Mutations in a minibinder directed at a Deltaproteobacteria capsid protein

The target is a capsid protein from a Deltaproteobacteria bacterium, or possibly one domain of it: MSSKKSGRVGRPRPSRRRTPKRRRFRQYHIIIPTHYNDGTPVEADVLRVTDAEIVGICKGYTRIRGEGEWVTSPVEGNRNFWIDVPDTKATATFFRVYKLILKVRFKQEEIYMTSRPVSYVPTFRFD

The starting design is a minibinder of 63 residues: MRRRLTREEAFEFLESLWRILLQGAEEYFRETGDEEIAREILRAIDDFLREQEEPIEEYFRRR

A model of the two together, with the target as the first chain:
Amino acid sequence: MSSKKSGRVGRPRPSRRRTPKRRRFRQYHIIIPTHYNDGTPVEADVLRVTDAEIVGICKGYTRIRGEGEWVTSPVEGNRNFWIDVPDTKATATFFRVYKLILKVRFKQEEIYMTSRPVSYVPTFRFD
Amino acid sequence: MRRRLTREEAFEFLESLWRILLQGAEEYFRETGDEEIAREILRAIDDFLREQEEPIEEYFRRR
Repeated sequence: MSSKKSGRVGRPRPSRRRTPKRRRFRQYHIIIPTHYNDGTPVEADVLRVTDAEIVGICKGYTRIRGEGEWVTSPVEGNRNFWIDVPDTKATATFFRVYKLILKVRFKQEEIYMTSRPVSYVPTFRFD
Repeated sequence: MRRRLTREEAFEFLESLWRILLQGAEEYFRETGDEEIAREILRAIDDFLREQEEPIEEYFRRR
């Protein structure tokens, strides 16, 4: 199954000098379980570390760029995170490996993780 | 709360994030024994965080 990725990795399409400086964003939706498969609760410290990782990724982008924080709130029974990051190959690769970390940490065969492109809505100027 | 980060705070944030993610890669290796994949994880973490340095430098260079 090892496809050579002849058109995926290491083949940046755009020229660096041609495009205006506009970053495209991609939103990752991750659902973190709060219980293991046998029904026992995940340790609070494990959840706390995961929150710190995900919030750190999110805050790094939104706080540095001068935007407000994005939604990182948990939803009842599971912790839902929506993380907006630049849509780059390094980011995509990172979330693929992050999924591997999460599978091990939470002892899951699968961790819900989807992504979609997003457009950043400009701040309304009211002043 | 909505205070903007200084440049130093932004890089400290990246370093803290790197340390946490590195522990995740170590956890993966400890639990699976798969050194090859653990190295791929480390490289992906490094590439991801290095990519964040450019936007930080760009943001503060304008000031």

The site is a largely helical surface that includes target E53, G56, I57 and Y61 and the stretch from T88 to R105. The binder lays two helices across it, and its N-terminal loop lies beside target R63. Nothing here has been tested at the bench, and all structures and effects on binding are computed.

Trial 1. Consider L to Y at position 17. Its predicted affinity falls far below that of the starting design, the first running best. L17, in binder helix 1, rests against target E53, G56 and I57, whereas the tyrosine variant cannot be placed reliably. The phenol ring is probably too large for this close approach.

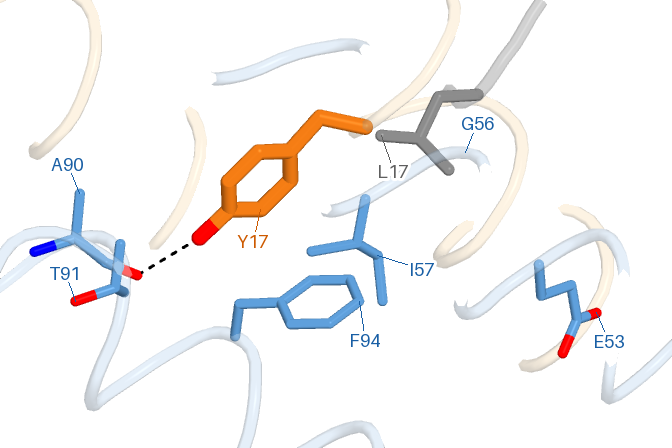
L to Y at binder position 17 is shown near target E53, G56, I57 and F94, with the old side chain gray, the new one orange and target residues blue. The close-ups each come from a single predicted structure, whose polar contacts are dashed; some don't hold up in repeat predictions, and the text doesn't count them.

Trial 2. The binder is altered by Q to V at position 52. Its modelled grip is greatly loosened. Q52, in helix 2, lies against target Y61 and hydrogen-bonds to it. Valine meets target A90 instead, and the pose shifts, rearranging the contacts of helix 1. The position may need a longer side chain that can form a hydrogen bond.

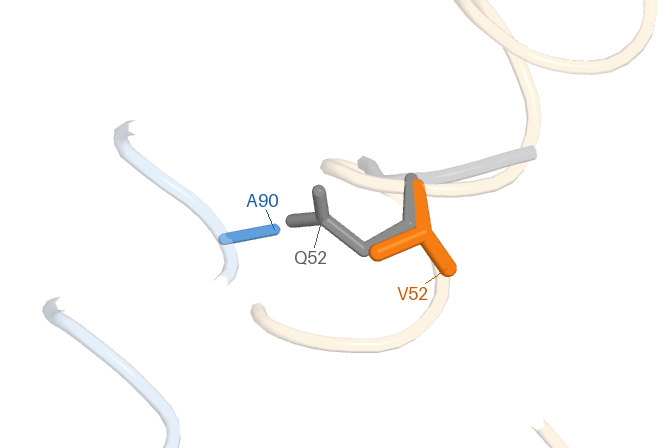
Q to V at position 52 is shown with target A90, the old binder laid onto the new pose.

Trial 3. P to M at position 55 makes the binder bind better in the prediction. The helix 2 proline only grazes target R23, while methionine reaches both R23 and P86. Its flexible, nonpolar chain plausibly adds buried surface, and removing proline may also ease the helix. Although binder A10 and I56 lose contact with target I64, this becomes the running best.

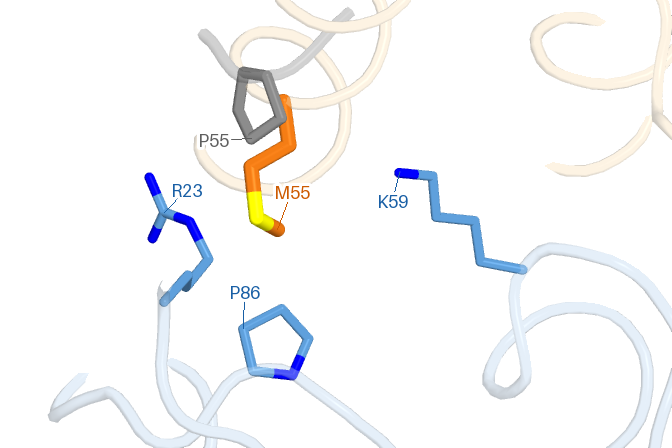
P to M at position 55 is shown with target R23, K59 and P86.

Trial 4. Consider E to F at position 31. Relative to the running best, predicted affinity is essentially unchanged. Either side chain leans from helix 1 onto target V104, so the hydrophobic ring finds no new partner. The mutation is not kept.

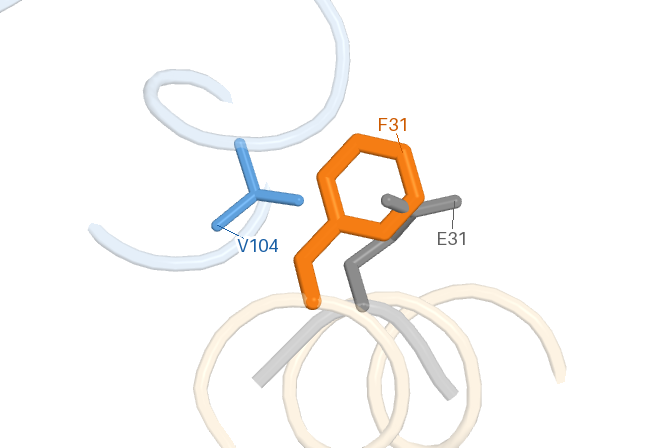
E to F at position 31 is shown with target V104.

Trial 5. The binder is altered by E to D at position 27 and D to E at position 47. Its computed grip stays about as it was. In helix 1, the shorter D27 gives up a salt bridge to target R105 and merely brushes V104. Position 47, in helix 2, stays marginal to target A90. The salt bridge appears dispensable, and neither mutation is kept.

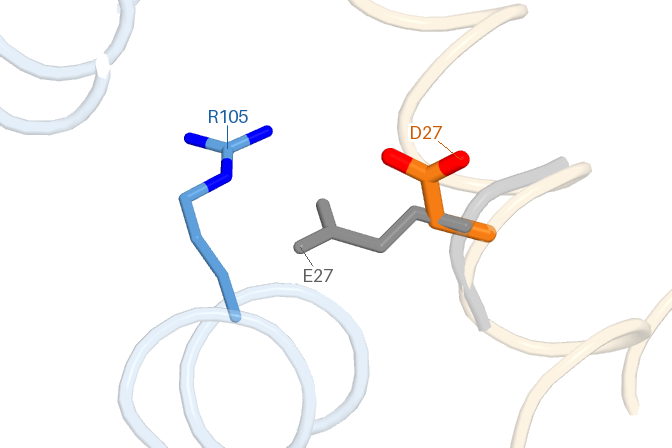
E to D at position 27 is shown with target R105.

Trial 6. R to Y at position 2, together with Y to W at position 28, makes predicted binding far worse. In the binder's loop, R2 has no stable partner, while Y2 meets target V71. In helix 1, Y28 covers target L100 and V104, but W28 retains only V104. The pose shifts, and binder L17 and L21 lose contact with target G56 and E53, respectively. This trial alone cannot separate the two mutations.

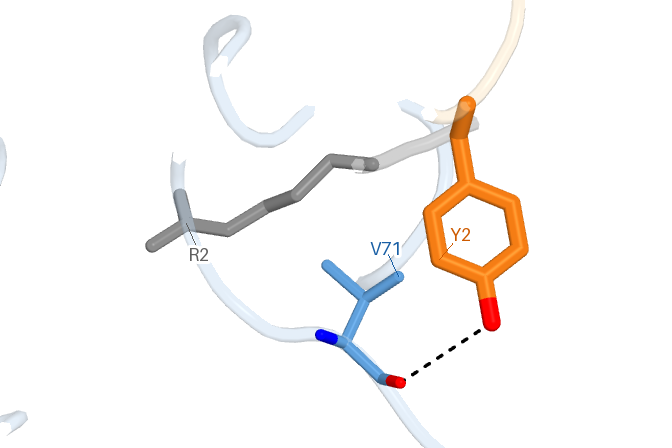
R to Y at position 2 is shown with target V71, the old binder laid onto the new pose.

Trial 7. Consider R to Y at position 2 alone. Predicted affinity is neither appreciably raised nor lowered. The tyrosine now lies against target R63, and contacts gained nearby accompany losses at binder L21 and M55. The mutation is not kept, but its neutrality implicates W28 in the previous trial, perhaps because the indole fits poorly over target L100 and V104.

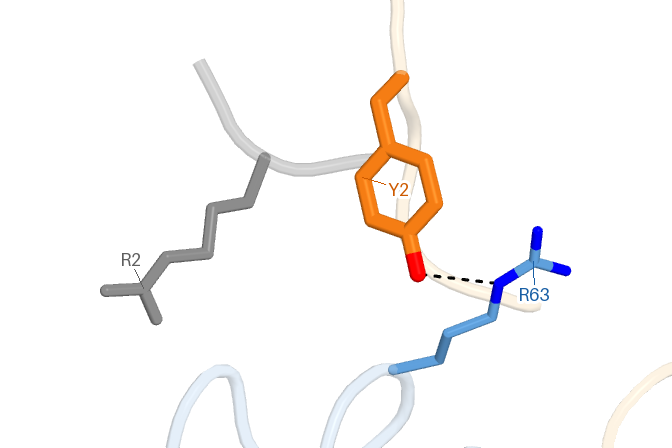
R to Y at position 2 is shown with target R63, the old binder laid onto the new pose.

Trial 8. The binder is altered by F to H at position 48. Its modelled grip is sharply loosened. F48 projects from helix 2 among target I57, T91 and F94, and with histidine no dependable complex emerges. A smaller, polar ring seems a poor substitute in this mostly hydrophobic patch.

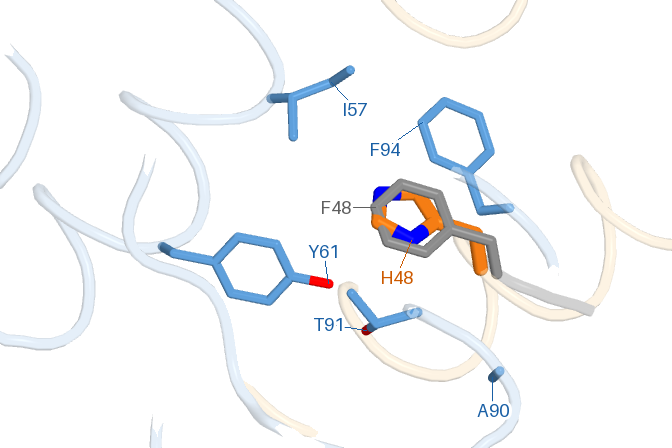
F to H at position 48 is shown with target I57, Y61, A90, T91 and F94.

Trial 9. E to A at position 35 makes little difference to predicted binding. This helix 2 position has no lasting target contact with either side chain. Binder I56 regains target I64, to no evident benefit, and the running best stands.

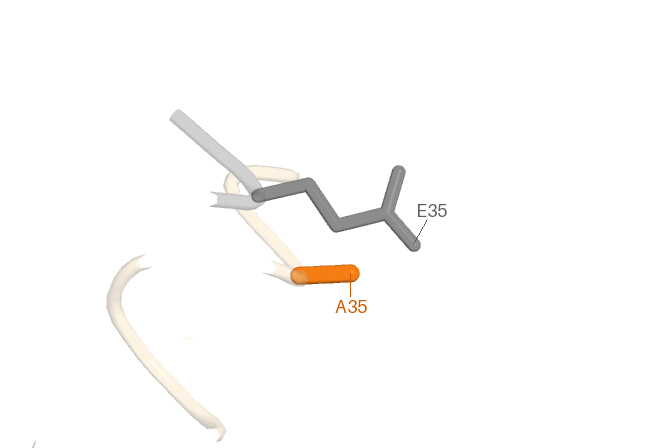
E to A at position 35 is shown, with no target residue near enough to draw.

Trial 10. Consider L to S at position 17 with A to F at position 25. Predicted affinity is greatly lowered, and the binder's placement becomes uncertain. Serine would remove the nonpolar bulk that L17 sets against target E53, G56 and I57. Phenylalanine could crowd target I101, which A25 just reaches from helix 1. Either or both may be responsible.

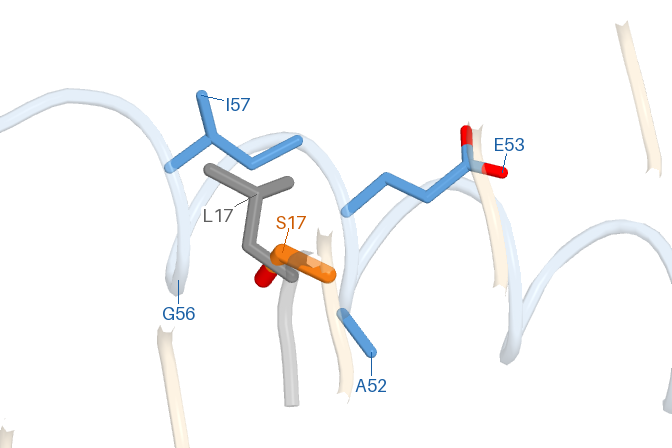
L to S at position 17 is shown with target A52, E53, G56 and I57.

Trial 11. The binder is altered by Y to M at position 28. Its computed grip is much weakened. The tyrosine spans target L100 and V104, while methionine yields no trustworthy pose. Taken with the tryptophan result, this suggests that the shape of the tyrosine matters and that hydrophobicity alone is insufficient.

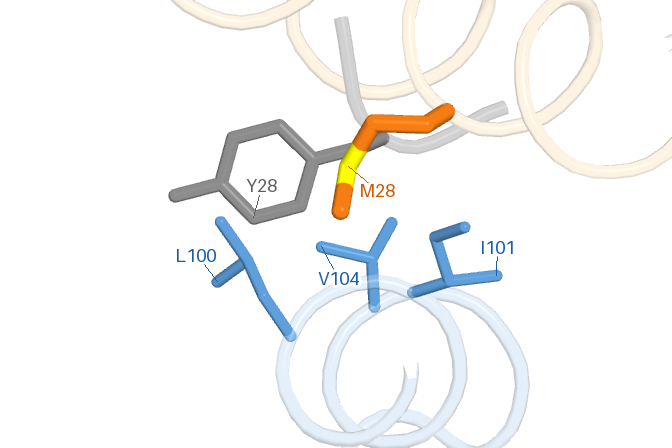
Y to M at position 28 is shown with target L100, I101 and V104.

Trial 12. E to D at position 51 makes predicted binding worse. E51, in helix 2, both hydrogen-bonds to target T88 and rests against it. Aspartate keeps the bond but loses the packing, and the pose shifts. Since the charge is the same, the shorter reach is the likely cause.

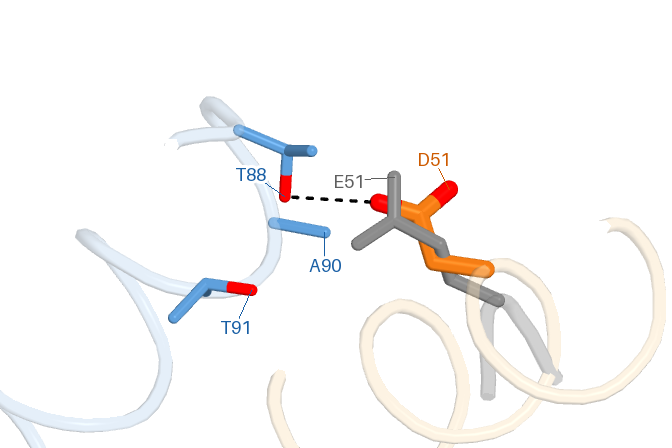
E to D at position 51 is shown with target T88, A90 and T91.

Trial 13. Consider F to K at position 48. Predicted affinity drops steeply. The contacts of F48 with target I57, T91 and F94 give way to an unresolved pose. Lysine would bury a charge there, and, like histidine, it presumably cannot replace a broad nonpolar ring.

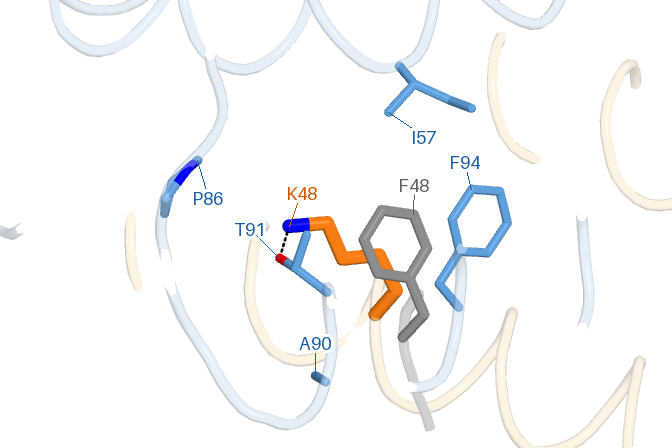
F to K at position 48 is shown with target I57, P86, A90, T91 and F94.

Trial 14. The binder is altered by F to Y at position 13. Its modelled grip is tightened. In the running best, F13 of helix 1 only skims target G60. Tyrosine settles against G56, K59 and G60 and hydrogen-bonds to the backbone of G56, while binder I56 recovers target I64. Glycines leave the backbone accessible, which may suit a flat ring with a polar tip. This is the new running best.

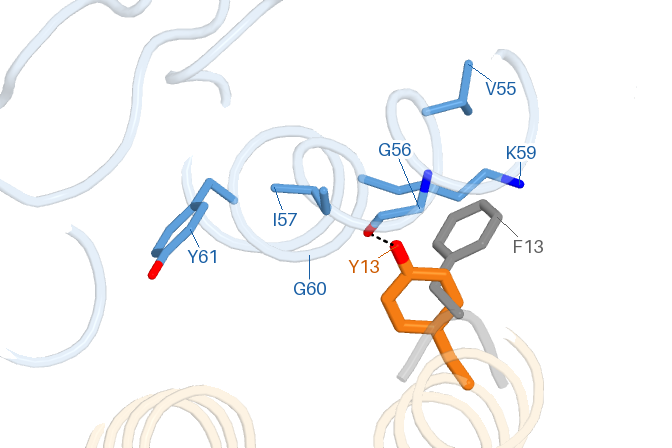
F to Y at position 13 is shown with target V55, G56, I57, K59, G60 and Y61.

Trial 15. R to G at position 4 leaves predicted binding much the same. This loop arginine has only glancing contact with target R63, I64 and R65, and glycine has none that persists. The side chain seems to contribute little, and the mutation is not kept.

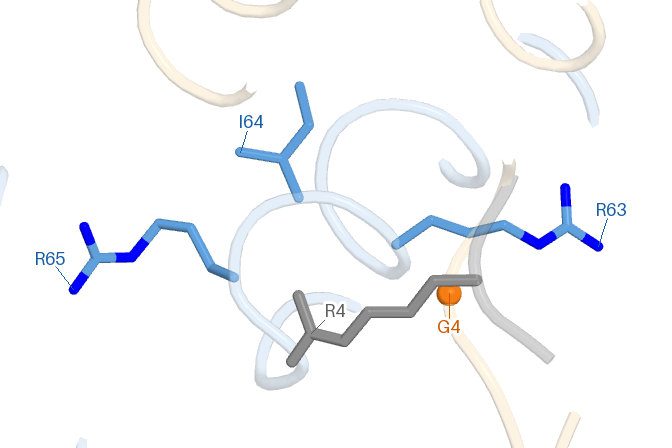
R to G at position 4 is shown with target R63, I64 and R65.

Trial 16. Consider L to V at position 17. Relative to the running best, predicted affinity is lowered. Leucine here contacts target G56 and I57, but the shorter valine reaches only G56. With the losses seen for the tyrosine and serine variants, this points to a space that closely matches leucine.

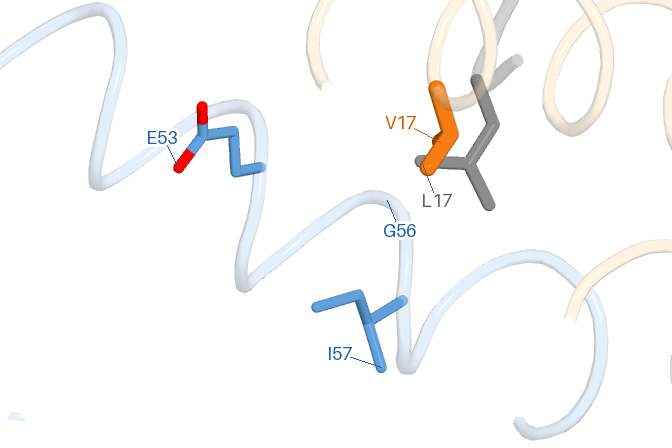
L to V at position 17 is shown with target E53, G56 and I57.

Trial 17. The binder is altered by I to V at position 41 and E to S at position 51. Its computed grip is greatly loosened. In helix 2, V41 preserves the contacts of isoleucine with target V97 and I101. S51 loses the hydrogen bond and packing at target T88 and scarcely reaches A90. New contacts at binder Y13 and L21 do not compensate. The aspartate result makes position 51 the stronger suspect, although neither mutation is tested alone.

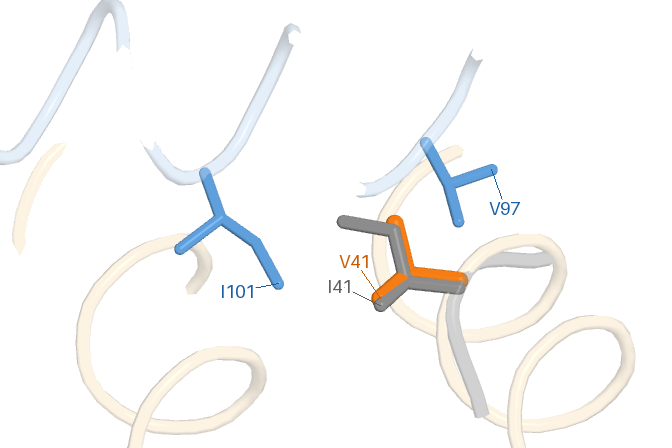
I to V at position 41 is shown with target V97 and I101.

Trial 18. Q to R at position 52, together with R to Q at position 63, makes predicted binding better. Binder R52 exchanges the glutamine's contact with target Y61 for a hydrogen bond to the backbone of I57, consistent with a preference for a long polar side chain. Binder position 63, the C terminus, has no steady partner before or after. The pose shifts, and binder L17, L21 and E27 gain target E53, Y98 and V104, respectively. Binder Y13 loses its bond to target G56, and E27 its salt bridge to R105. The gain cannot be assigned to either mutation, and both enter the running best.

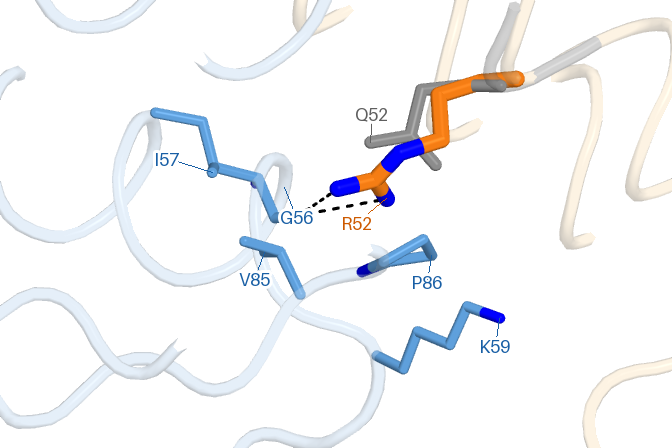
Q to R at position 52 is shown with target G56, I57, K59, V85 and P86, the old binder laid onto the new pose.

Trial 19. Consider E to T at position 40. Predicted affinity hardly moves. The helix 2 glutamate sits at the fringe of target V97, and threonine makes no steady contact. Binder A44 also parts from target T93 without apparent cost. The mutation is not kept.

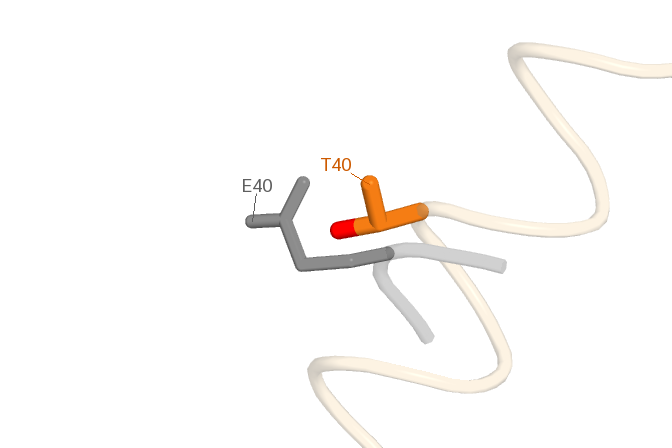
E to T at position 40 is shown, with no target residue near enough to draw.

The best design overall is that of trial 18, which carries Y13, R52, M55 and Q63. It is predicted to bind far better than the starting design, with a confidently modelled interface. Its sequence is: MRRRLTREEAFEYLESLWRILLQGAEEYFRETGDEEIAREILRAIDDFLREREEMIEEYFRRQ

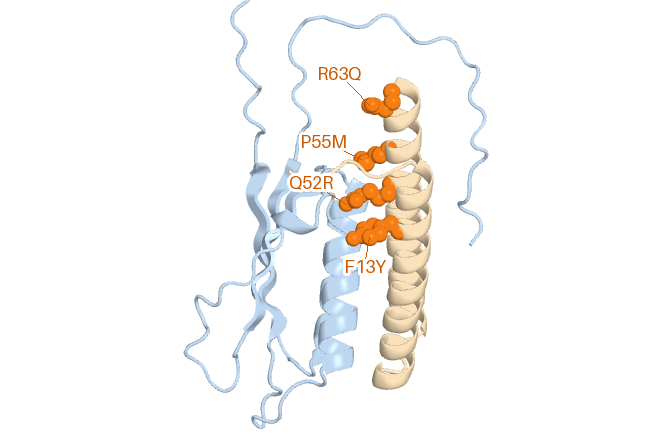
The final complex is shown with the target pale blue, the binder pale orange and side chains that differ from the start as orange spheres.

Against this target, the predictions favor a closely fitted hydrophobic core. They call for leucine at binder position 17 against target E53, G56 and I57, phenylalanine at 48 against I57, T91 and F94, and tyrosine at 28 over L100 and V104. Binder L21, I41 and I45 extend this surface, though none is varied alone. Around the core, they favor glutamate at 51 to reach target T88, a long hydrogen-bond donor at 52, and methionine at 55 against target P86. Tyrosine is preferred to phenylalanine at 13, although its hydrogen bond does not survive in the final pose.

The predictions argue against enlarging or shortening binder L17, putting polar or charged groups at 48, replacing Y28 with methionine or tryptophan, and shortening the side chains at 51 or 52. The substitutions tried at binder positions 2, 4, 27, 31, 35, 40 and 47 offer little in themselves, and a salt bridge to target R105 appears optional.